# A nanobody against an actinomycete transcriptional regulator

This site on a transcriptional regulator from Actinomycetes poses a problem of mixed chemistry. A tryptophan, an isoleucine and several prolines offer nonpolar surface, but they lie among acidic side chains. A binder has to cover the first without stripping water from the second and leaving them unpartnered.

Target sequence, possibly one domain of the protein: MSQATRWFARPYVAAESLDELRGPTRGTLTLPRRLDWGPRRPFDLNNDRHLVIMYETVLNEARQIEDVRQYINKQILVRLWDRLTLPPDVRRLWEERIPELRKRSAA

Starting nanobody: QVQLVESGGALVQPGGSLRLSCAASGFTFPIFSVRWYRQAPGKEREWVAGMYVKYGTISYEDSVKGRFTISRDDARNTVYLQMNSLKPEDTAVYYCNVQADRHYWGQGTQVTVSS

Folding the sequences together gives this model.
């Protein structure tokens, strides 16, 4: 069995409910290096293109529950969910924990 | 079965160049990011370069910016790290990381820059 693939297969992190997600909705925000490993960049929370990138980054890189609670807002997450490009395991985990993400309006 | 195999590590003189390859196989999901890390003896593993595929965003650690170039050949399913102007402090085991459904790691390739 290959040791390399086993060593770094860390579990993704998801909240247990939307009510835990109390992230900011306004202003600008720079993610900590542990979540955004590239050059530091501010995200404008009034700009949906920035929000999509930020949310994809947080959901993909979170290693502990506080990473999502601190940065993800429940109303924004529900609004953006269909527009996020996420690894299948991330999307599956969140939809299993929070079924209302699967039941978004079709139109 | 997903496999990542790094190659191209060698002993080189300071100022030299190397191209590392990371051949990927067995992926059935889209690739989201590709990254290179390195670990020198007695030090923690550090990020060197990375690419988010969706946006084409490429980033480098400050100490390698201008000297190293990450790239990808989609037809060959291979990630590269071109390393120019090598320094003794670049001596390390270099690891590729590919993120698809989850993160996958290679076993590493040794780069040694003799002073």

All structures and binding outcomes here were predicted by computation, not measured. Residues are numbered sequentially along each chain, not by an antibody scheme.

In the starting model, the binder's CDR1 lay against target Thr85 to Pro88, while CDR1, CDR2 and framework residues surrounded target Trp37. CDR2 also reached target Glu56, and CDR3 met target Asn60 and Asp89.

## CDR2 and the surface around target Trp37

Trial 1 changed binder Tyr55 to Ser in CDR2 and His103 to Arg in CDR3. Tyr55 had rested on target Ile53 and hydrogen-bonded to Glu56, while His103 only grazed target Phe8, Arg10 and Tyr12. Predicted binding was much weaker than for the starting design, and the variant could not be placed reliably. Serine was probably too short to replace tyrosine's contacts, though the arginine may also have contributed.

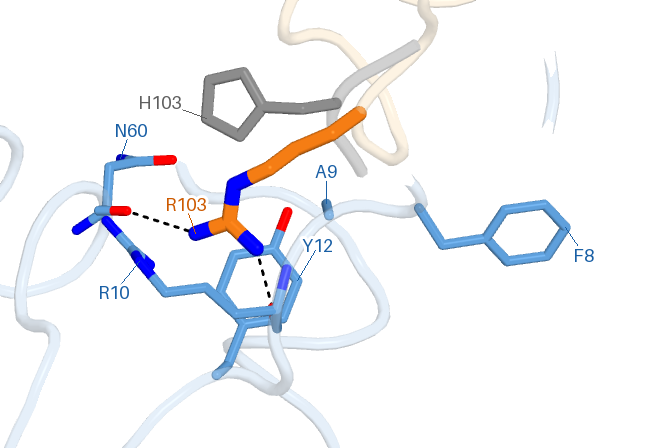
His103 to Arg near target Phe8, Arg10 and Tyr12, with the old side chain gray, the new one orange and target residues blue. Here and below, any dashes link polar atoms that lie close in one sampled model; only those that persist from model to model count as bonds in the text.

Trial 2 changed binder Gly50 to Met, at a CDR2 position that had just brushed target Trp37. This single mutation left predicted binding far weaker, with no dependable model of the complex. The likely reason was crowding, since glycine leaves room beside the indole ring that methionine would fill.

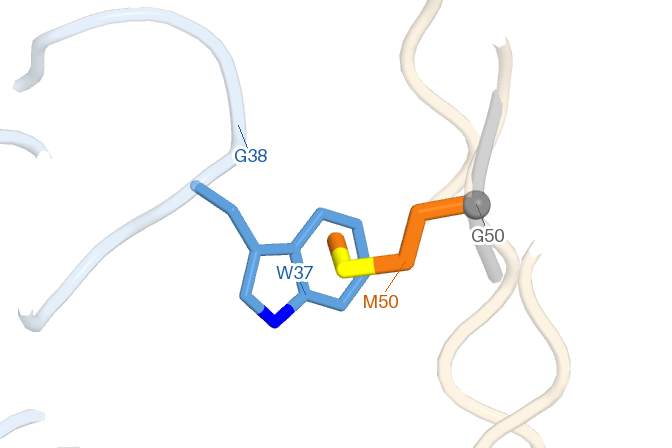
Gly50 to Met, laid onto the earlier pose beside target Trp37 and Gly38.

Trial 3 paired binder Phe29 to Trp in CDR1 with Tyr52 to Gln in CDR2. Phe29 had leaned on target Pro88, and Tyr52 had lain against target Trp37, hydrogen-bonding to it and to Glu61. The pair weakened predicted binding greatly, so the starting design stayed. No clear binding arrangement emerged. Either losing a ring beside target Trp37 or adding bulk beside Pro88 could have been responsible.

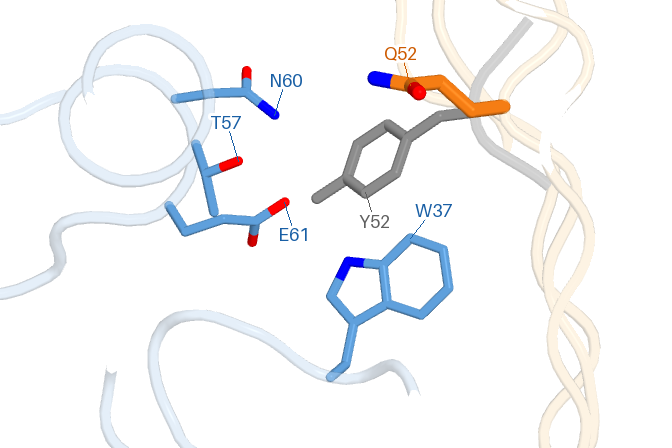
Tyr52 to Gln, laid onto the earlier pose near target Trp37, Asn60 and Glu61.

Trial 4 combined binder Val34 to Met in CDR1 with Tyr52 to Arg. Val34 had made no lasting target contact, whereas Tyr52 had engaged target Trp37 and Glu61. Predicted binding was stronger, and this became the best design so far.

Arg52 formed a salt bridge with target Asp36, lay against Trp37 and hydrogen-bonded to its backbone, although it also approached the positive target Arg41. The nanobody shifted, gaining among other contacts a backbone hydrogen bond from binder Ala100 to target Tyr12. Binder Phe29 left target Pro88, and binder Arg102 lost its salt bridge to target Asp89. Arginine plausibly suited this spot because it can cover a ring while pairing with an acid, but a contribution from Met34 could not be excluded.

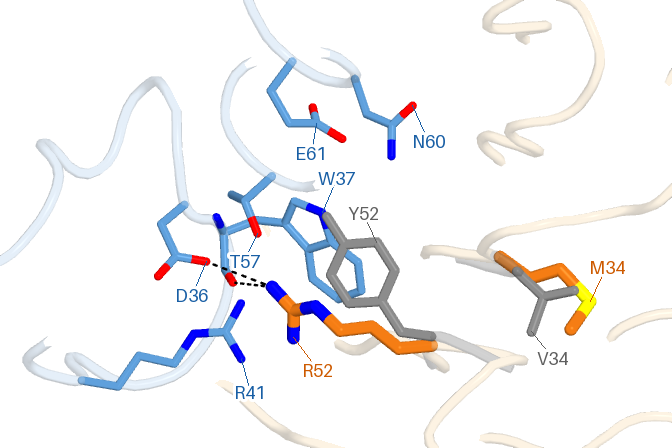
Tyr52 to Arg and Val34 to Met, with target Asp36, Trp37, Arg41 and Glu61.

Trial 5 changed binder Tyr55 to Gly and, in CDR3, Arg102 to His. Tyr55 had still contacted target Ile53 and Glu56, and Arg102 had come to rest on target Ala9. Against the best design so far, predicted binding was much weaker, and the modelled placement was unreliable. Glycine removed the whole tyrosine side chain and may have loosened the loop; the histidine's share was unknown.

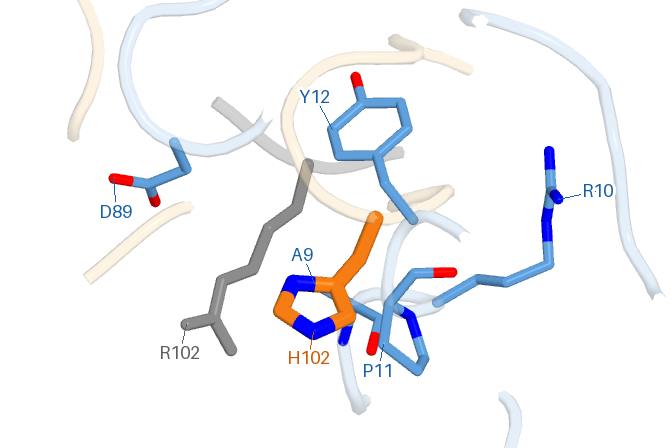
Arg102 to His, laid onto the earlier pose near target Ala9, Tyr12 and Asp89.

Trial 6 made two CDR2 mutations, Arg52 to Gln and Lys54 to Ala. Arg52 had held target Asp36 and Trp37. Lys54 had formed a salt bridge with target Glu56, and had both touched and hydrogen-bonded to target Thr85. Far weaker predicted binding followed, without a trustworthy complex. Removing two positive partners of target acids was the probable cause, though their effects could not be separated.

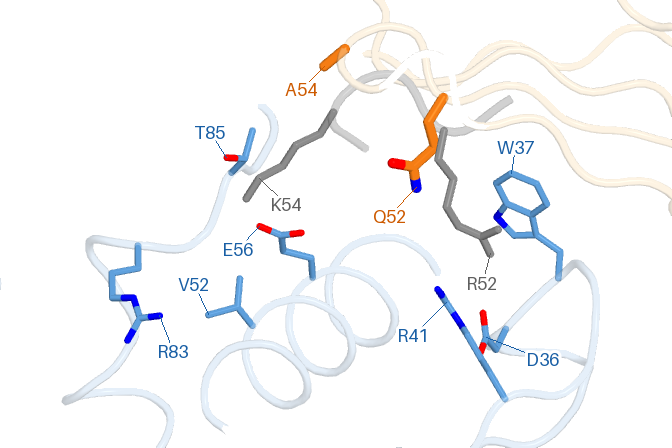
Arg52 to Gln and Lys54 to Ala, laid onto the earlier pose with target Asp36, Trp37, Glu56 and Thr85.

## CDR3 between target Tyr12 and Asp89

Trial 7 changed binder Asp101 to Asn and Tyr104 to Val. Asp101 had sat close to the like charge of target Asp89, and Tyr104 had touched target Ala9. Predicted binding became stronger, and both mutations were carried forward.

Asn101 settled against target Asp89 and hydrogen-bonded to its side chain and backbone. Val104 only skimmed target Trp7 and Phe8, and binder Ala100 lost its bond to target Tyr12. The gain probably came from exchanging a repelled carboxylate for a similarly sized amide that donates hydrogen bonds, although this trial did not isolate that change.

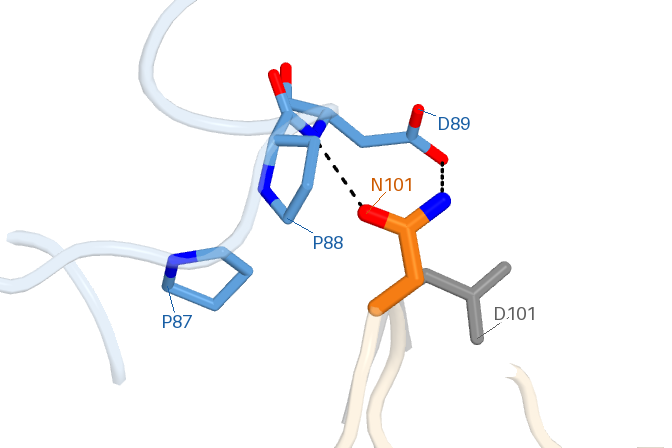
Asp101 to Asn beside target Pro87, Pro88 and Asp89.

Trial 8 changed only binder Gln99 to His in CDR3. The glutamine had lain against target Asn60 and hydrogen-bonded to it. Histidine gave stronger predicted binding and joined the best design so far.

His99 stayed against target Asn60 but hydrogen-bonded to target Tyr12. Binder Arg102 also gained contact with that tyrosine, while binder His103 drew away from target Arg10 and Tyr12. The compact polar ring seemed to suit the gap, linking two parts of the target with less flexibility than glutamine.

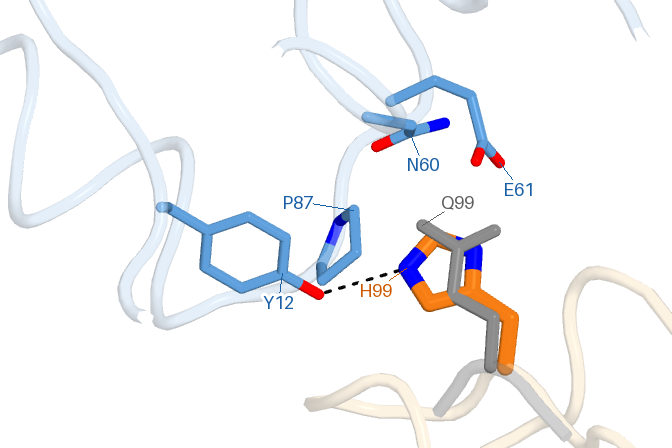
Gln99 to His among target Tyr12, Asn60, Glu61 and Pro87.

## The target helix from Ile53 to Glu61

Trial 9 changed binder Arg35 to Lys in CDR1 and Tyr55 to Gln. Arg35 had flanked target Trp37 and formed a salt bridge with Glu61, while Tyr55 had spanned target Ile53 and Glu56. Predicted binding was weaker.

Lys35 kept the tryptophan contact but lost the salt bridge. Gln55 gave up both tyrosine contacts and hydrogen-bonded to target Arg41, and binder His103 gained a bond to target Glu61. These new bonds apparently did not repay the losses along the helix.

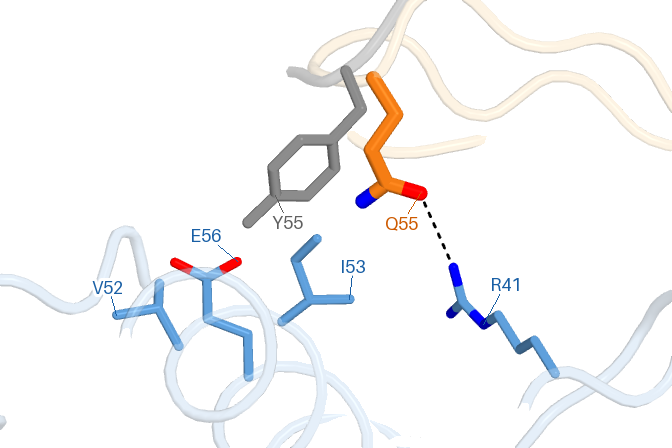
Tyr55 to Gln with target Arg41, Ile53 and Glu56.

Trial 10 paired binder Arg35 to Lys with Tyr55 to Phe, again replacing the partners of target Trp37, Glu61, Ile53 and Glu56. Predicted binding was far weaker than for the best design so far, and no reliable placement was found. This variant differed from that of trial 9 only at position 55, suggesting that, alongside Lys35, a polar amide served better there than a bare ring.

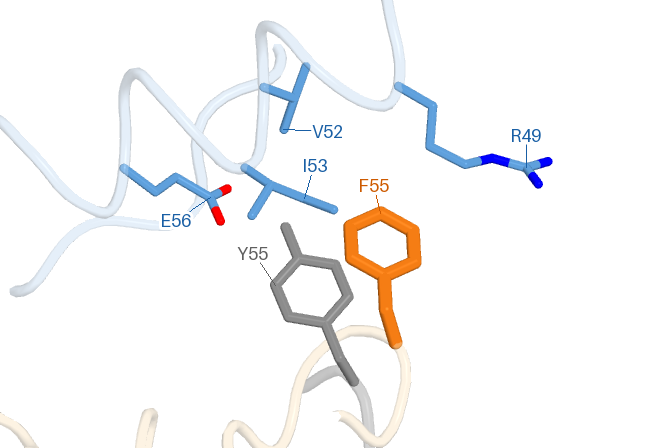
Tyr55 to Phe with target Arg49, Val52, Ile53 and Glu56.

Trial 11 changed binder His99 to Leu and Arg102 to Leu. His99 had contacted target Tyr12 and Asn60. In the best design so far, Arg102 touched target Tyr12, hydrogen-bonded to the backbone of Arg10 and again formed a salt bridge with Asp89. The two leucines made predicted binding weaker.

Leu99 fitted against target Asn60 and Pro87, Leu102 scarcely reached target Tyr12, and binder Asn101 lost contact with target Pro88. Nonpolar contact seemed a poor substitute for this polar network.

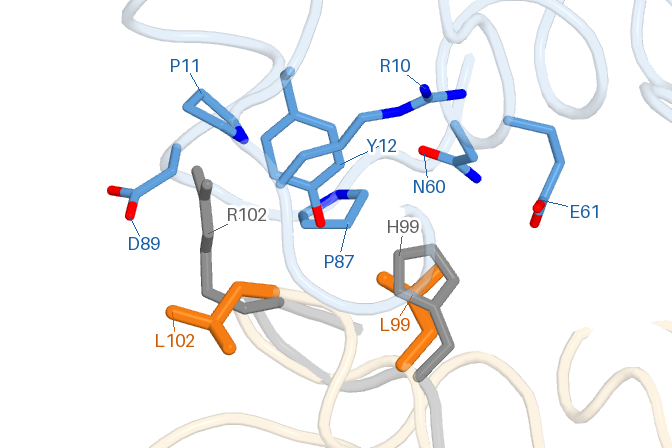
His99 to Leu and Arg102 to Leu, with target Arg10, Tyr12, Asn60, Pro87 and Asp89.

Trial 12 combined binder Phe29 to Trp with His99 to Glu. Phe29 no longer had a steady partner, while His99 had linked target Tyr12 and Asn60. The result was much weaker predicted binding.

Trp29 reached target Pro88, and Glu99 hydrogen-bonded to target Asn60, but its negative charge sat near target Glu61. Binder Arg102 also lost its salt bridge with target Asp89. Repulsion was a plausible cause, although Trp29 had also been present in trial 3 and could not be cleared.

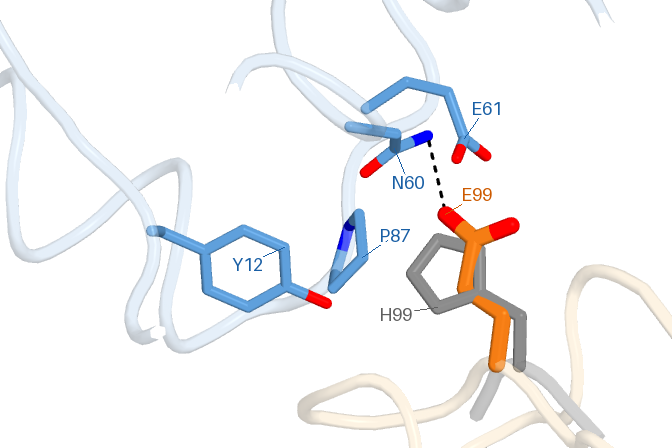
His99 to Glu among target Tyr12, Asn60, Glu61 and Pro87.

Trial 13 changed binder Tyr55 to Phe and Ser59 to Gly, both in CDR2. Tyr55 had met target Ile53 and Glu56, and Ser59 had touched target Pro39. Predicted binding weakened sharply, leaving the complex too uncertain to read contacts from. Phenylalanine lacks the hydroxyl needed to bond to the glutamate, and glycine may also have made the loop more mobile.

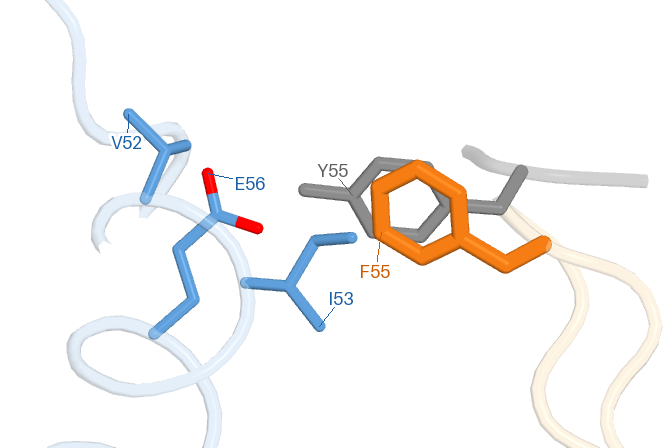
Tyr55 to Phe beside target Val52, Ile53 and Glu56.

## CDR1 and CDR3 along the target's loops

Trial 14 changed binder Phe29 to Ser and Asn101 to Asp. Phe29 had lacked lasting contacts, whereas Asn101 had touched target Pro88 and hydrogen-bonded to Asp89 and, through its own backbone, to Tyr12. Predicted binding came out weaker.

Ser29 found no partner either. Asp101 kept most contacts but traded the bond to the side chain of target Asp89 for a close approach of like charges. This agreed with the reading of trial 7, though a second mutation was again present.

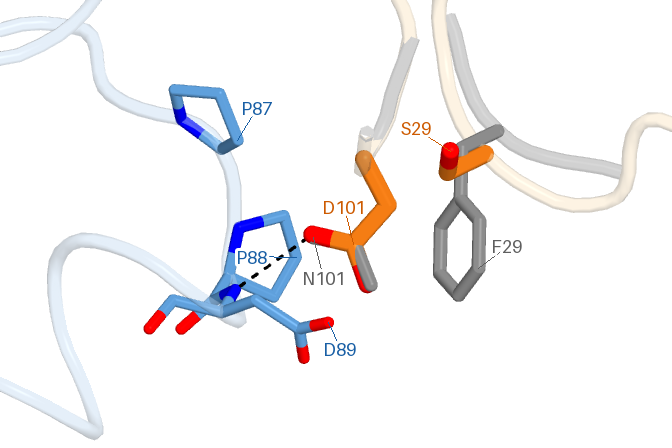
Asn101 to Asp and Phe29 to Ser, with target Pro87, Pro88 and Asp89.

Trial 15 changed binder Ser33 to Asn in CDR1 and Val104 to His in CDR3. Ser33 had sat against target Trp37, and Val104 had no persistent contact. For this pair, predicted binding was far weaker.

Asn33 still touched the tryptophan, and His104 had no steady partner, so the direct contacts did not explain the result. Elsewhere, binder His99 gained contact with target Pro87, but binder Asn101 lost its hold on target Tyr12, Pro88 and the Asp89 backbone, hinting at a disturbed CDR3.

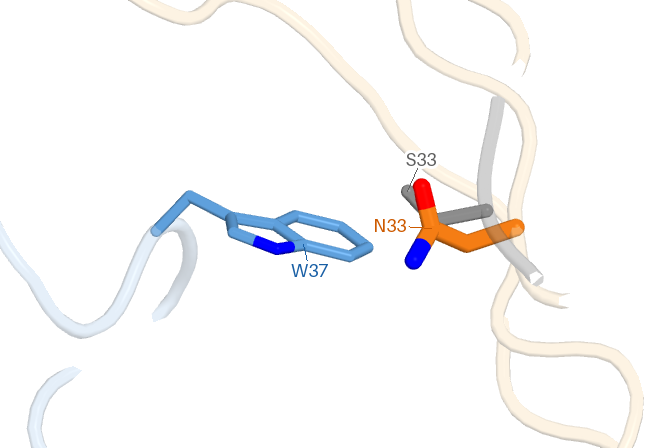
Ser33 to Asn beside target Trp37.

## CDR2 at target Glu56

Trial 16 changed binder Lys54 to Arg and Tyr55 to Gly. Both old residues had engaged target Glu56, with the lysine also on target Thr85 and the tyrosine on target Ile53. Predicted binding was much weaker, and no credible placement emerged. Arginine preserved the positive charge, making the missing tyrosine the likelier cause, though arginine's different shape may have mattered.

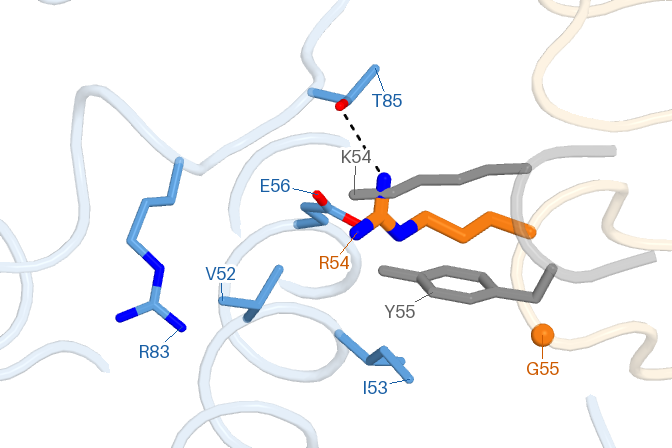
Lys54 to Arg and Tyr55 to Gly, with target Ile53, Glu56, Arg83 and Thr85.

Trial 17 changed binder Tyr55 to Phe alone. The tyrosine had covered target Ile53 and hydrogen-bonded to Glu56. Removing just its hydroxyl made predicted binding far weaker, with no reliable complex.

The position probably needed a polar group with enough reach to find a target partner. That fitted the other substitutions, all made in pairs: glycine had no side chain, serine was short, and glutamine, which bonded to target Arg41 instead, came with a smaller loss.

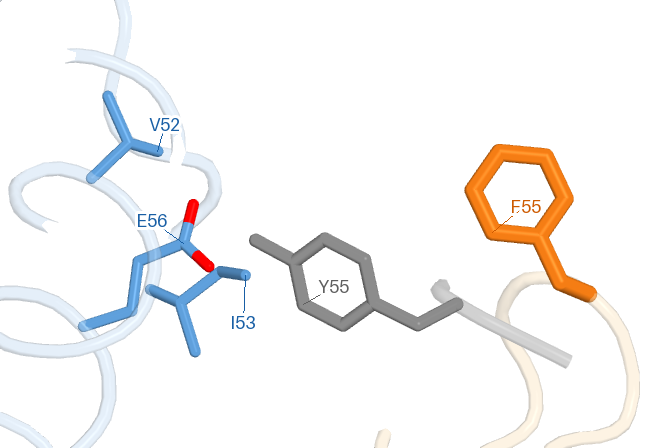
Tyr55 to Phe, laid onto the earlier pose beside target Val52, Ile53 and Glu56.

## The whole interface

The best design overall came from trial 8 and carried Val34 to Met, Tyr52 to Arg, Gln99 to His, Asp101 to Asn and Tyr104 to Val. Its predicted binding was far stronger than that of the starting design, and its interface was modelled with confidence.

Final nanobody: QVQLVESGGALVQPGGSLRLSCAASGFTFPIFSMRWYRQAPGKEREWVAGMRVKYGTISYEDSVKGRFTISRDDARNTVYLQMNSLKPEDTAVYYCNVHANRHVWGQGTQVTVSS

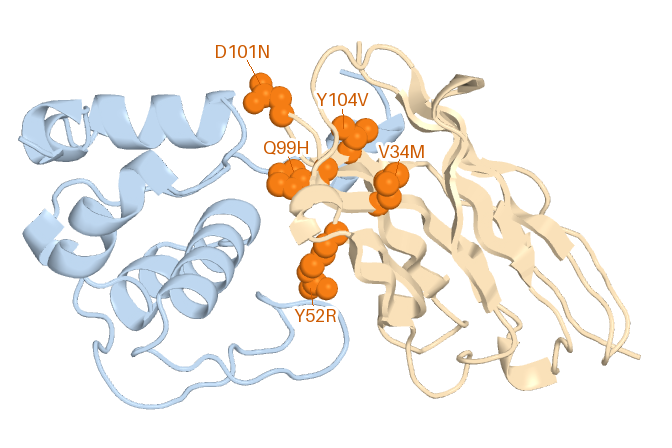
The final complex, with the target pale blue, the binder pale orange and side chains that differ from the start as orange spheres.

The predictions favored a binder that surrounded target Trp37 while supplying partners for the site's acids. Binder Arg35, Arg52, Lys54 and Arg102 paired with target Glu61, Asp36, Glu56 and Asp89, respectively. Tyrosine was preferred at binder position 55, including its hydroxyl, and CDR3 did best with the hydrogen-bonding His99 and Asn101. Binder Phe32, Trp47 and Trp105 added aromatic contacts but were never varied.

The predictions argued most directly against methionine's bulk at binder Gly50 and loss of the Tyr55 hydroxyl. Less directly, through paired mutations, they disfavored acids at binder positions 99 and 101, leucines in the polar CDR3 network, and removing the positive side chains that met the target's carboxylates.